# Side-chain changes in a nanobody directed at a bacterial Rieske domain protein

The starting design was a 124-residue nanobody (VHH) that could not be placed with any certainty on its target, a bacterial Rieske domain-containing protein, or possibly one domain of it. All structures and effects on binding described here were computed, and none was measured experimentally.

Target sequence: MKKIAKIDEIPRNGSKLVMINNKPIALFNLEGRIIAWDNRCPHRGASLADSHISEDIIQCKFHLWEFDTHSECSVANPAIKIKSYPIELKDGYVLLDEKITSDL

Starting nanobody: QVQLQESGGGLVQAGGSLRLSCTVSGRTDSTYLMGWFRQAAGKGREFVAAMGWYSDYKYHTDSVKGRFTISKDSAKNTMYLQMNSLKPEDTAVYYCAHTALYSGPVREEYYKNWGQGTQVTVSS

Backbone model:
């Protein structure tokens, strides 16, 4: 597990973009809950780090697609899934297994 | 190593209630999520509910929302699933699961430790 960000670097209801093995990963702070997604929106590849961010919904600015932060899929079409990365939170840091990113 | 044991399954009539328990033993200081999954005969395992072990986070799948309630008793290292207004389609083997990894609660592949399962059968 590699330290990829400090938790306090991720604004509440905001995001931080990090690069791990040349993969852009969006870290979201959803009212204290931290999740890590592939930064590319499934619709046309927009940056999800630039989305409108709330606890339950991340809205892509391109065509305003909405993604449920719990199921990690499109609200309108649940067959469209976000690529997410499991993380560990420890000692104020976000940790990610680099092996997971190398398989992508 | 975290170890999980379910109990409280059984046969119940439609409209009835059951409470499942999941006793957690071993190291829990890195536990982020505990979850309930279920597998009906001939089907894949599906997500039911999850909660944060050290937070107030709770999430229930839509088909059980308002009928099932996930909870915990930290003093007893036990997670519960209160199942009310049971329907025949709730018939399944119910599994508790644990992850030290925090992401979306729905994906079973992120849960590292699993209980043996407890059968819930709802008769019409």
């Amino acid at each position: 597990m590699k330290k990829i960000a400090k938790i306090d670097e991720i604004p509440r209801n905001g995001s931080k973009l990090v690069m791990i093995n040349n993969k852009p990963i969006a870290l979201f702070n959803l009212e204290g809950r931290i999740i890590a997604w592939d930064n590319r929106c499934p619709h046309r590849g927009a940056s999800l780090a630039d989305s409108h961010i709330s606890e339950d919904i991340i809205q892509c600015k391109f065509h305003l697609w909405e993604f449920d932060t719990h199921s990690e899929c499109s609200v309108a079409n649940p067959a469209i899934k976000i690529k997410s990365y499991p993380i560990e939170l420890k000692d104020g840091y976000v940790l990610l297994d680099e092996k997971i990113t190398s398989d992508l | 190593q975290v170890q999980l044991q379910e109990s409280g399954g059984g046969l119940v009539q439609a409209g009835g209630s059951l409470r499942l328990s999941c006793t957690v033993s071993g190291r829990t200081d890195s536990t982020y999520l505990m979850g309930w999954f279920r597998q009906a005969a001939g089907k894949g395992r599906e997500f039911v509910a999850a909660m944060g072990w050290y937070s107030d986070y709770k999430y229930h799948t839509d088909s059980v929302k308002g009928r099932f309630t996930i909870s915990k008793d930290s003093a007893k290292n036990t997670m519960y699933l209160q199942m009310n207004s049971l329907k025949p389609e709730d018939t399944a083997v119910y599994y508790c699961a644990h992850t030290a990894l925090y992401s979306g609660p729905v994906r079973e592949e992120y849960y590292k430790n699993w209980g043996q399962g407890t059968q819930v059968t709802v008769s019409s």

Residues are numbered sequentially along each chain, not by an antibody convention. Each trial altered the parent sequence, meaning the best design up to that point.

## Trial 1: L101→F and R107→G

Together, L101→F and R107→G in the nanobody's CDR3 were predicted to impair binding. One introduced an aromatic ring, and the other removed a positively charged side chain. Neither parent nor variant had a reliable pose, so contacts offered no explanation.

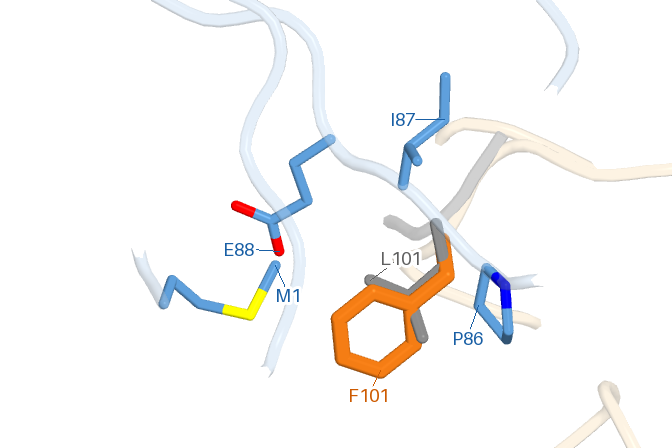
The L101→F change beside target M1, P86, I87 and E88, with the old side chain in gray, the new one in orange and target residues in blue. These views use one predicted model apiece and draw its polar contacts as dashes; the text follows the consensus of the predictions, so the two can differ.

## Trial 2: Y59→R

The modelled interaction got weaker with Y59→R in CDR2. A flexible, positively charged side chain replaced the aromatic one, the nanobody's placement stayed uncertain, and the change was discarded.

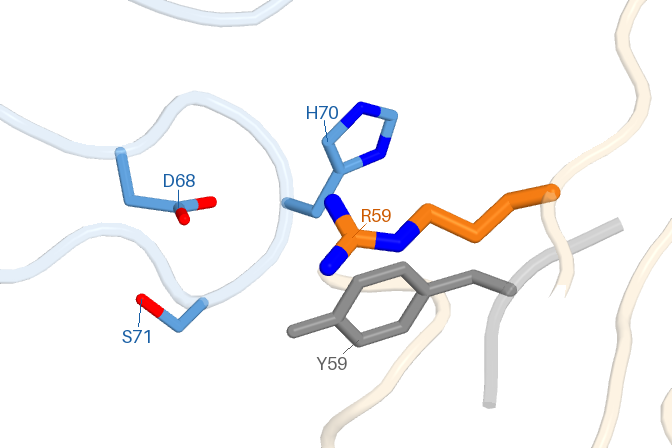
The Y59→R change near target D68, H70 and S71.

## Trial 3: S30→F and V106→Y

Combining S30→F in CDR1 with V106→Y in CDR3 was predicted to be harmful. Both put large rings in place of smaller side chains, but no dependable pose emerged, and their effects could not be separated.

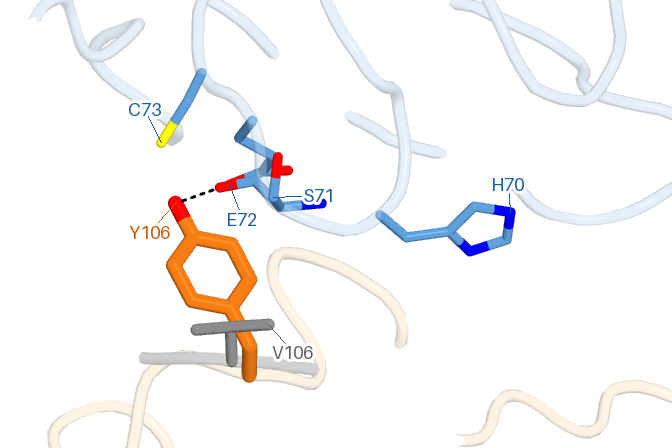
The V106→Y change with target H70, S71, E72 and C73.

## Trial 4: Y57→L

The CDR2 change Y57→L was predicted to destabilize the complex. Leucine preserved hydrophobic character while giving up the ring and hydroxyl. Either might have mattered, although the pose was too uncertain to show how.

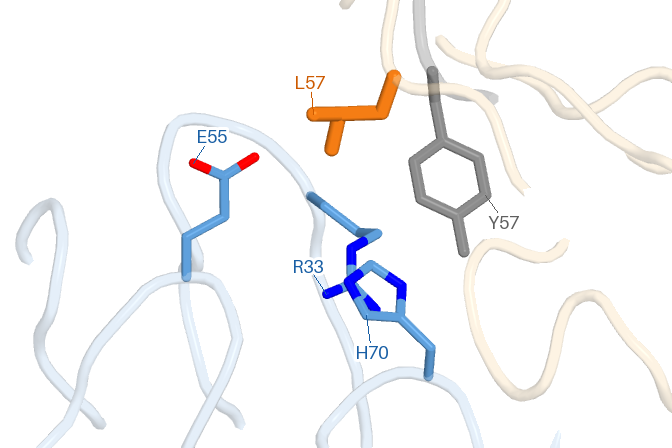
The Y57→L change near target R33, E55 and H70.

## Trial 5: Y59→E and L101→W

With Y59→E and L101→W, the modelled interaction weakened. The variant carried an acidic group in CDR2 and a bulky indole in CDR3, and it had no settled interface from which to assign responsibility.

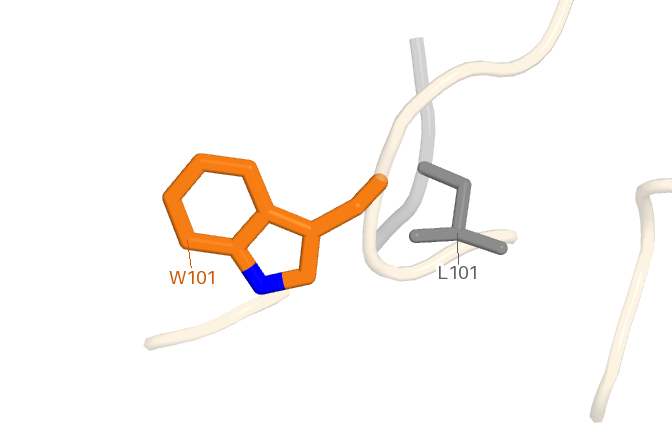
The L101→W change, with the old binder laid onto the new pose and no target residue close enough to draw.

## Trial 6: Y59→D

On its own, Y59→D was predicted to impair binding. The pose remained unresolved, but because arginine had also fared poorly here, losing tyrosine plausibly mattered more than the sign of the new charge.

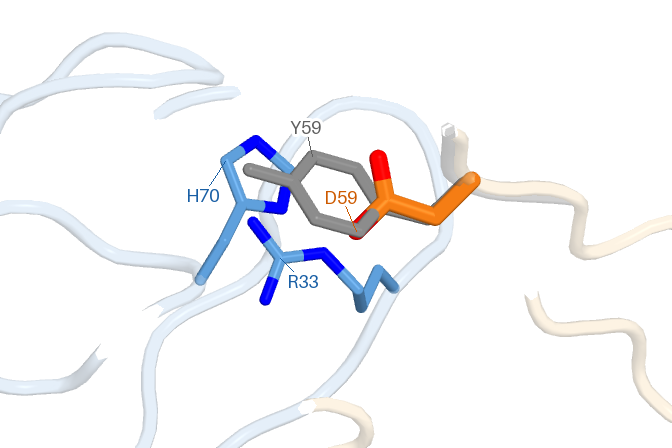
The Y59→D change near target R33 and H70, with the old binder laid onto the new pose.

## Trial 7: Y59→L and L101→S

The pair Y59→L and L101→S was predicted to destabilize the complex. Both side chains became smaller, and there was again no trustworthy pose to interpret. The starting design remained the parent sequence.

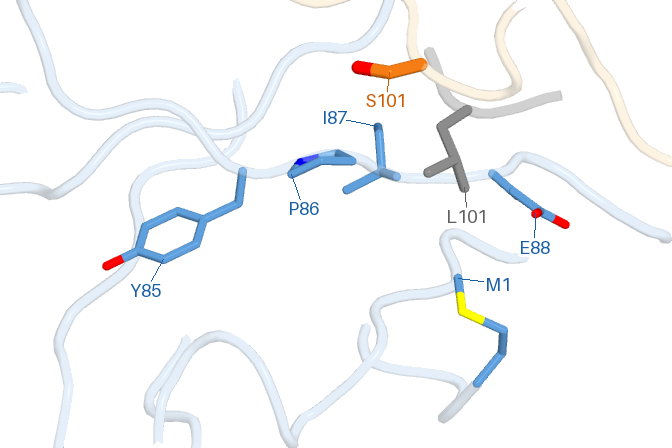
The L101→S change with target M1, Y85, P86, I87 and E88.

## Trial 8: Y102→A

The CDR3 change Y102→A was predicted to improve binding and was carried forward. The nanobody now adopted a well-defined pose, in which A102 formed a backbone-to-backbone hydrogen bond with target I87 and rested against target L89.

Such a bond requires the main chains to approach closely. A reasonable inference is that tyrosine had obstructed this approach, whereas alanine's methyl group fitted and still offered a hydrophobic surface to the leucine.

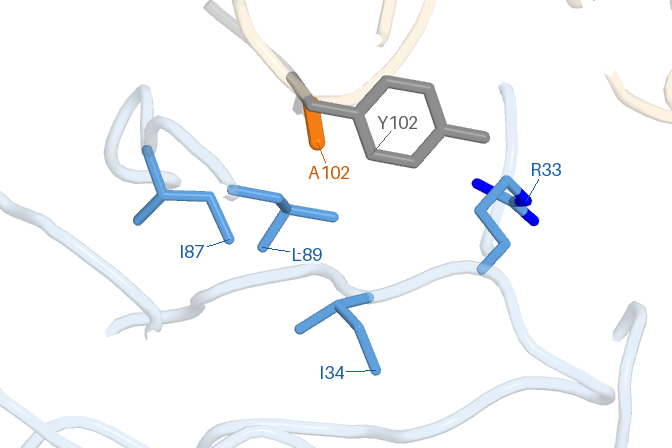
The Y102→A change among target R33, I34, I87 and L89.

## Trial 9: A100→R and R107→K

The modelled interaction got stronger with A100→R and R107→K, and both CDR3 changes entered the parent sequence. A100 had only grazed E88, on a target strand, while the longer R100 lay against it and formed a salt bridge. K107 preserved the salt bridge that R107 had made with target E72, but exchanged a hydrogen bond to the backbone of target I82 for one to target S84. The benefit could have come from either position.

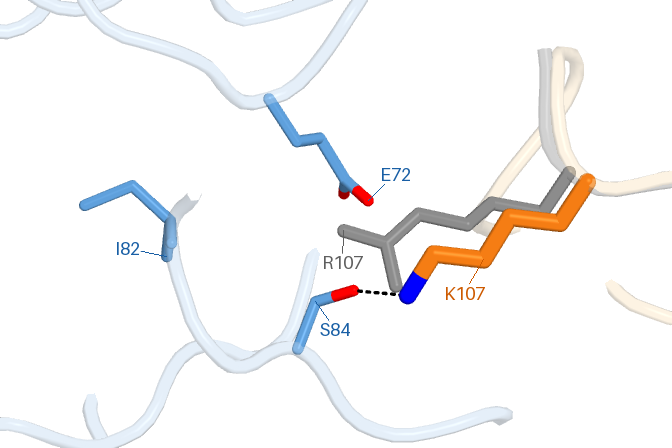
The R107→K change with target E72, I82 and S84.

## Trial 10: L101→Y

L101→Y was predicted to stabilize the complex and was retained. Leucine had covered target P86 and I87, and tyrosine extended that contact to E88. Elsewhere, nanobody S103 settled against target I35, while K107 lost its salt bridge with target E72. Aromatic rings often sit well against proline, and the broader packing may have outweighed the lost charge pair.

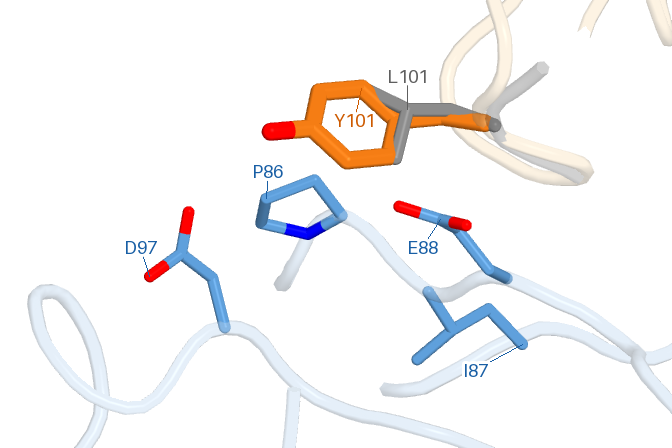
The L101→Y change near target P86, I87, E88 and D97.

## Trial 11: S103→P

S103→P in CDR3 was predicted to impair binding severely and was rejected. Serine had nestled against target I35 and I87 and hydrogen-bonded to the backbone of Y85 and I87. Proline made only glancing contact with target E72 and S84.

The surrounding loop found new partners: A102 met target I87, the G104 backbone hydrogen-bonded to target E72, and P105 leaned on target H70. Proline cannot donate a hydrogen bond and restricts backbone geometry, so it probably forced a less favorable arrangement of CDR3.

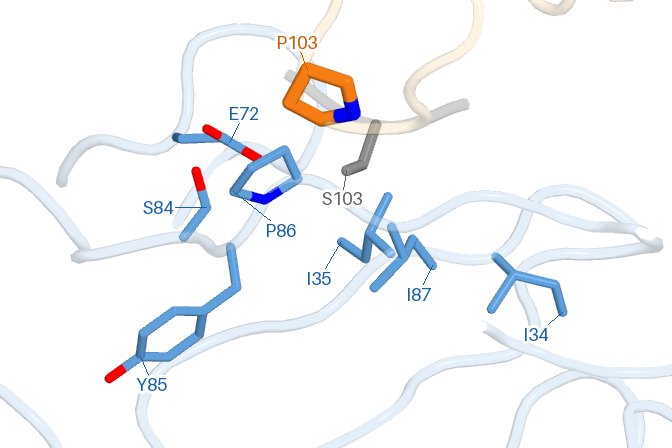
The S103→P change among target I35, E72, S84, Y85 and I87.

## Trial 12: R100→F and S103→K

R100→F with S103→K was predicted to be very harmful. The nanobody could no longer be placed reliably. Phenylalanine could not reproduce the salt bridge from R100 to target E88, and lysine was perhaps too long for serine's site beside target I35, Y85 and I87. Neither change was tested alone, and neither was kept.

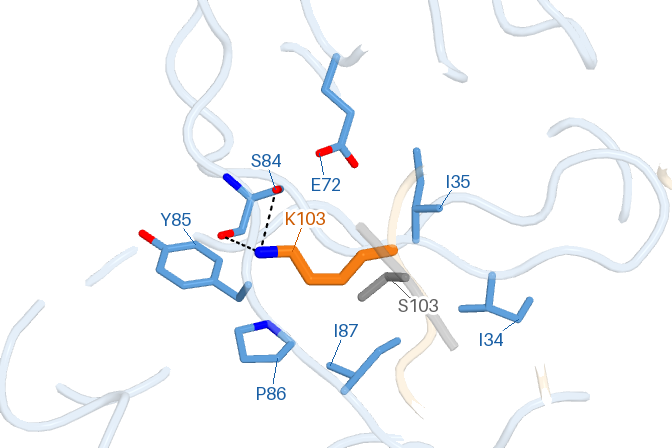
The S103→K change with target I35, E72, Y85 and I87.

## Trial 13: Y57→L and Y110→I

The modelled interaction got much weaker with Y57→L and Y110→I. In the parent sequence, Y57 lay against target R33 and H70 and hydrogen-bonded to the histidine, while Y110 in CDR3 contacted target P86. The variant had no dependable pose, possibly because separate parts of the interface lost aromatic support at once. Both tyrosines stayed.

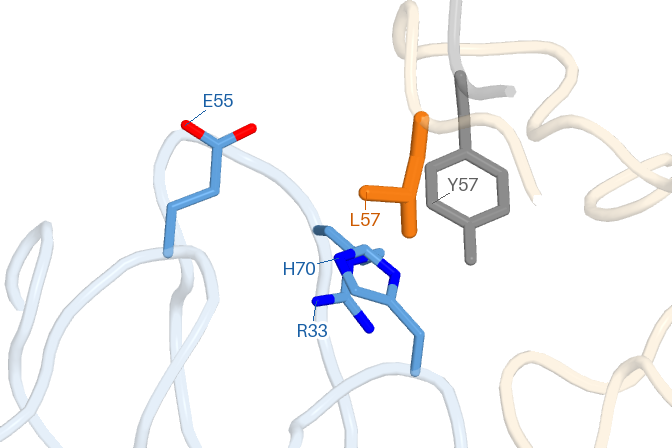
The Y57→L change beside target R33, E55 and H70.

## Trial 14: R100→N and S103→N

R100→N and S103→N were jointly predicted to be helpful, giving a new parent sequence. N100 gave up the salt bridge with target E88 and merely brushed I87 and E88. N103 retained serine's contacts with target I35 and I87, along with the hydrogen bonds to the backbone of Y85 and I87.

Asparagine's compact amide is well suited to bonding with an exposed main chain, but these contacts did not explain the gain, and neither change could be credited alone. The salt bridge at position 100 was evidently dispensable in this combination.

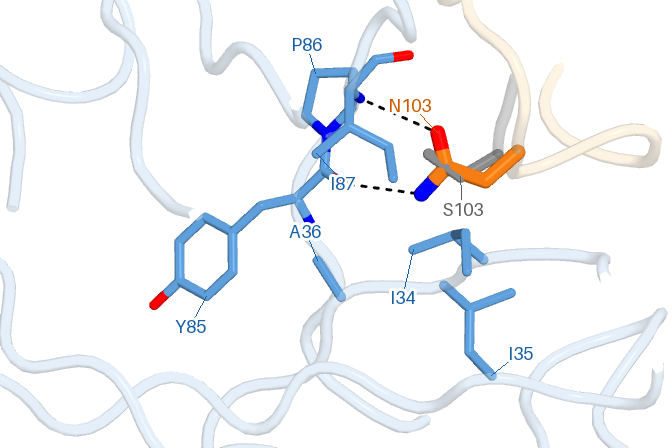
The S103→N change among target I35, A36, Y85, P86 and I87.

## Trial 15: Y59→H and N103→F

Y59→H together with N103→F was predicted to destabilize the complex greatly, and the pair was dropped. H59 maintained tyrosine's contact with target H70. F103, however, lost the hydrogen bonds to target Y85 and I87 and only skimmed R33, I35 and E72.

Nanobody A102, G104 and P105 acquired the same contacts as they had with proline at 103. This resemblance suggested that position 103 was the main cause, although a contribution from H59 could not be excluded.

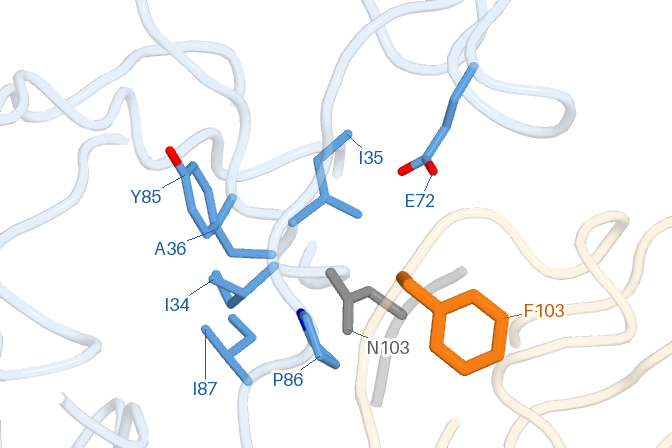
The N103→F change near target I35, E72, Y85 and I87.

## Trial 16: Y59→N and V106→I

The changes Y59→N and V106→I were predicted to impair binding and were not adopted. Y59 had rested on target H70 and V106 on target S71, whereas N59 scarcely reached H70 and I106 made only marginal contact with either. Nanobody Y57 also lost its packing and hydrogen bond with H70. The hold on this target loop appeared to loosen, and the return of the salt bridge between K107 and target E72 did not compensate.

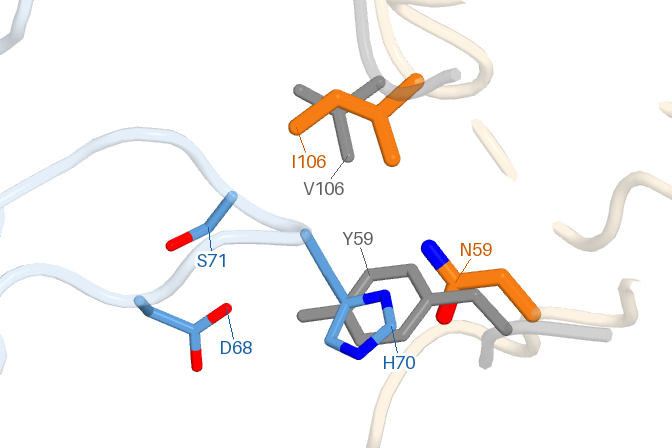
The V106→I and Y59→N changes with target D68, H70 and S71.

## Trial 17: Y57→R and Y59→D

With Y57→R and Y59→D, the modelled interaction became far weaker, leaving the parent sequence unchanged. R57 still lay against target R33, now bringing positive charges together, and no longer engaged H70. D59 also lost H70 and found no consistent partner, while V106 came away from target S71.

Charge repulsion and the lost aromatic contacts probably outweighed the gains elsewhere, where Y101 met target I87, K107 paired with target E72, and Y110 hydrogen-bonded to the backbone of target S84.

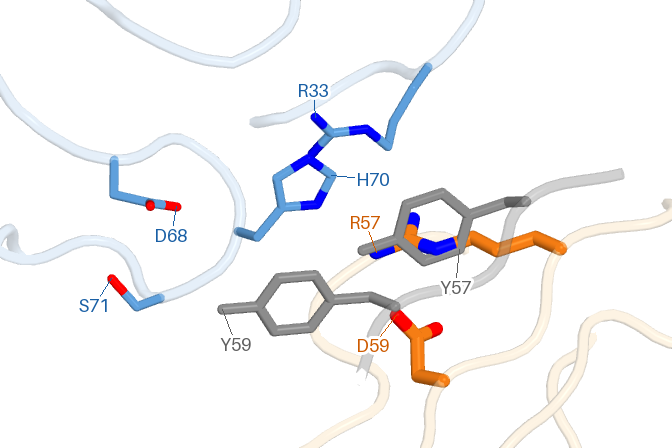
The Y57→R and Y59→D changes near target R33, D68, H70 and S71.

## Trial 18: Y101→W

Y101→W was predicted to be harmful and was set aside. In the parent sequence, tyrosine contacted target P86 and E88. Tryptophan reached M1 and I87 as well, and nanobody K107 regained its salt bridge with target E72. The contacts therefore did not account for the outcome, a reminder that a wider footprint need not be a better one.

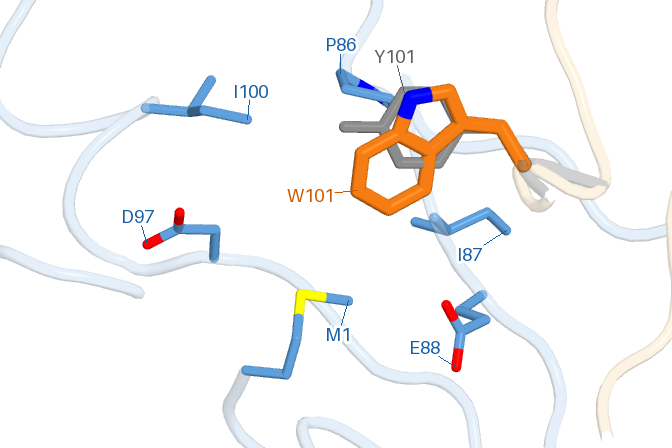
The Y101→W change among target M1, P86, I87, E88, D97 and I100.

## The final design

The best design was the one from trial 14, which was predicted to bind far better than the starting nanobody and had a confidently modelled interface. Its net changes, all in CDR3, were A100→N, L101→Y, Y102→A, S103→N and R107→K.

Final nanobody: QVQLQESGGGLVQAGGSLRLSCTVSGRTDSTYLMGWFRQAAGKGREFVAAMGWYSDYKYHTDSVKGRFTISKDSAKNTMYLQMNSLKPEDTAVYYCAHTNYANGPVKEEYYKNWGQGTQVTVSS

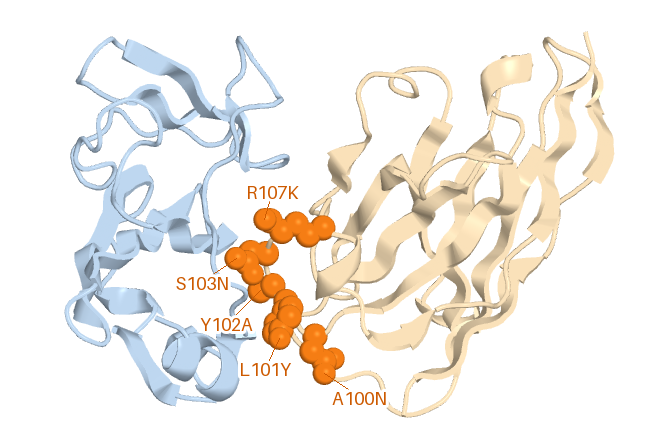
The whole final complex, with the target in pale blue, the nanobody in pale orange and side chains that differ from the start as orange spheres.

## What this target wants from a binder

The predictions favored a CDR3 lying close along target Y85 to L89 and hydrogen-bonding to its backbone. Nanobody position 102 did better with a small alanine than with tyrosine. Position 103 suited a compact hydrogen-bonding side chain, asparagine or serine, while designs with proline, lysine or phenylalanine there fared far worse. At 101, tyrosine was preferred to both leucine and tryptophan, and it shared target P86 with nanobody Y110.

A second patch joined nanobody Y57 to target R33 and H70, Y59 to H70, and V106 to S71. The predictions favored keeping both tyrosines and the valine, although the valine was never changed alone. They argued against leucine at 57, charged residues at 59 and, less directly, a positive charge facing target R33.

Salt bridges to target E72 and E88 appeared optional, since the best design had neither. Overall, the predictions favored close backbone pairing supported by well-fitted tyrosines over added charge or bulk.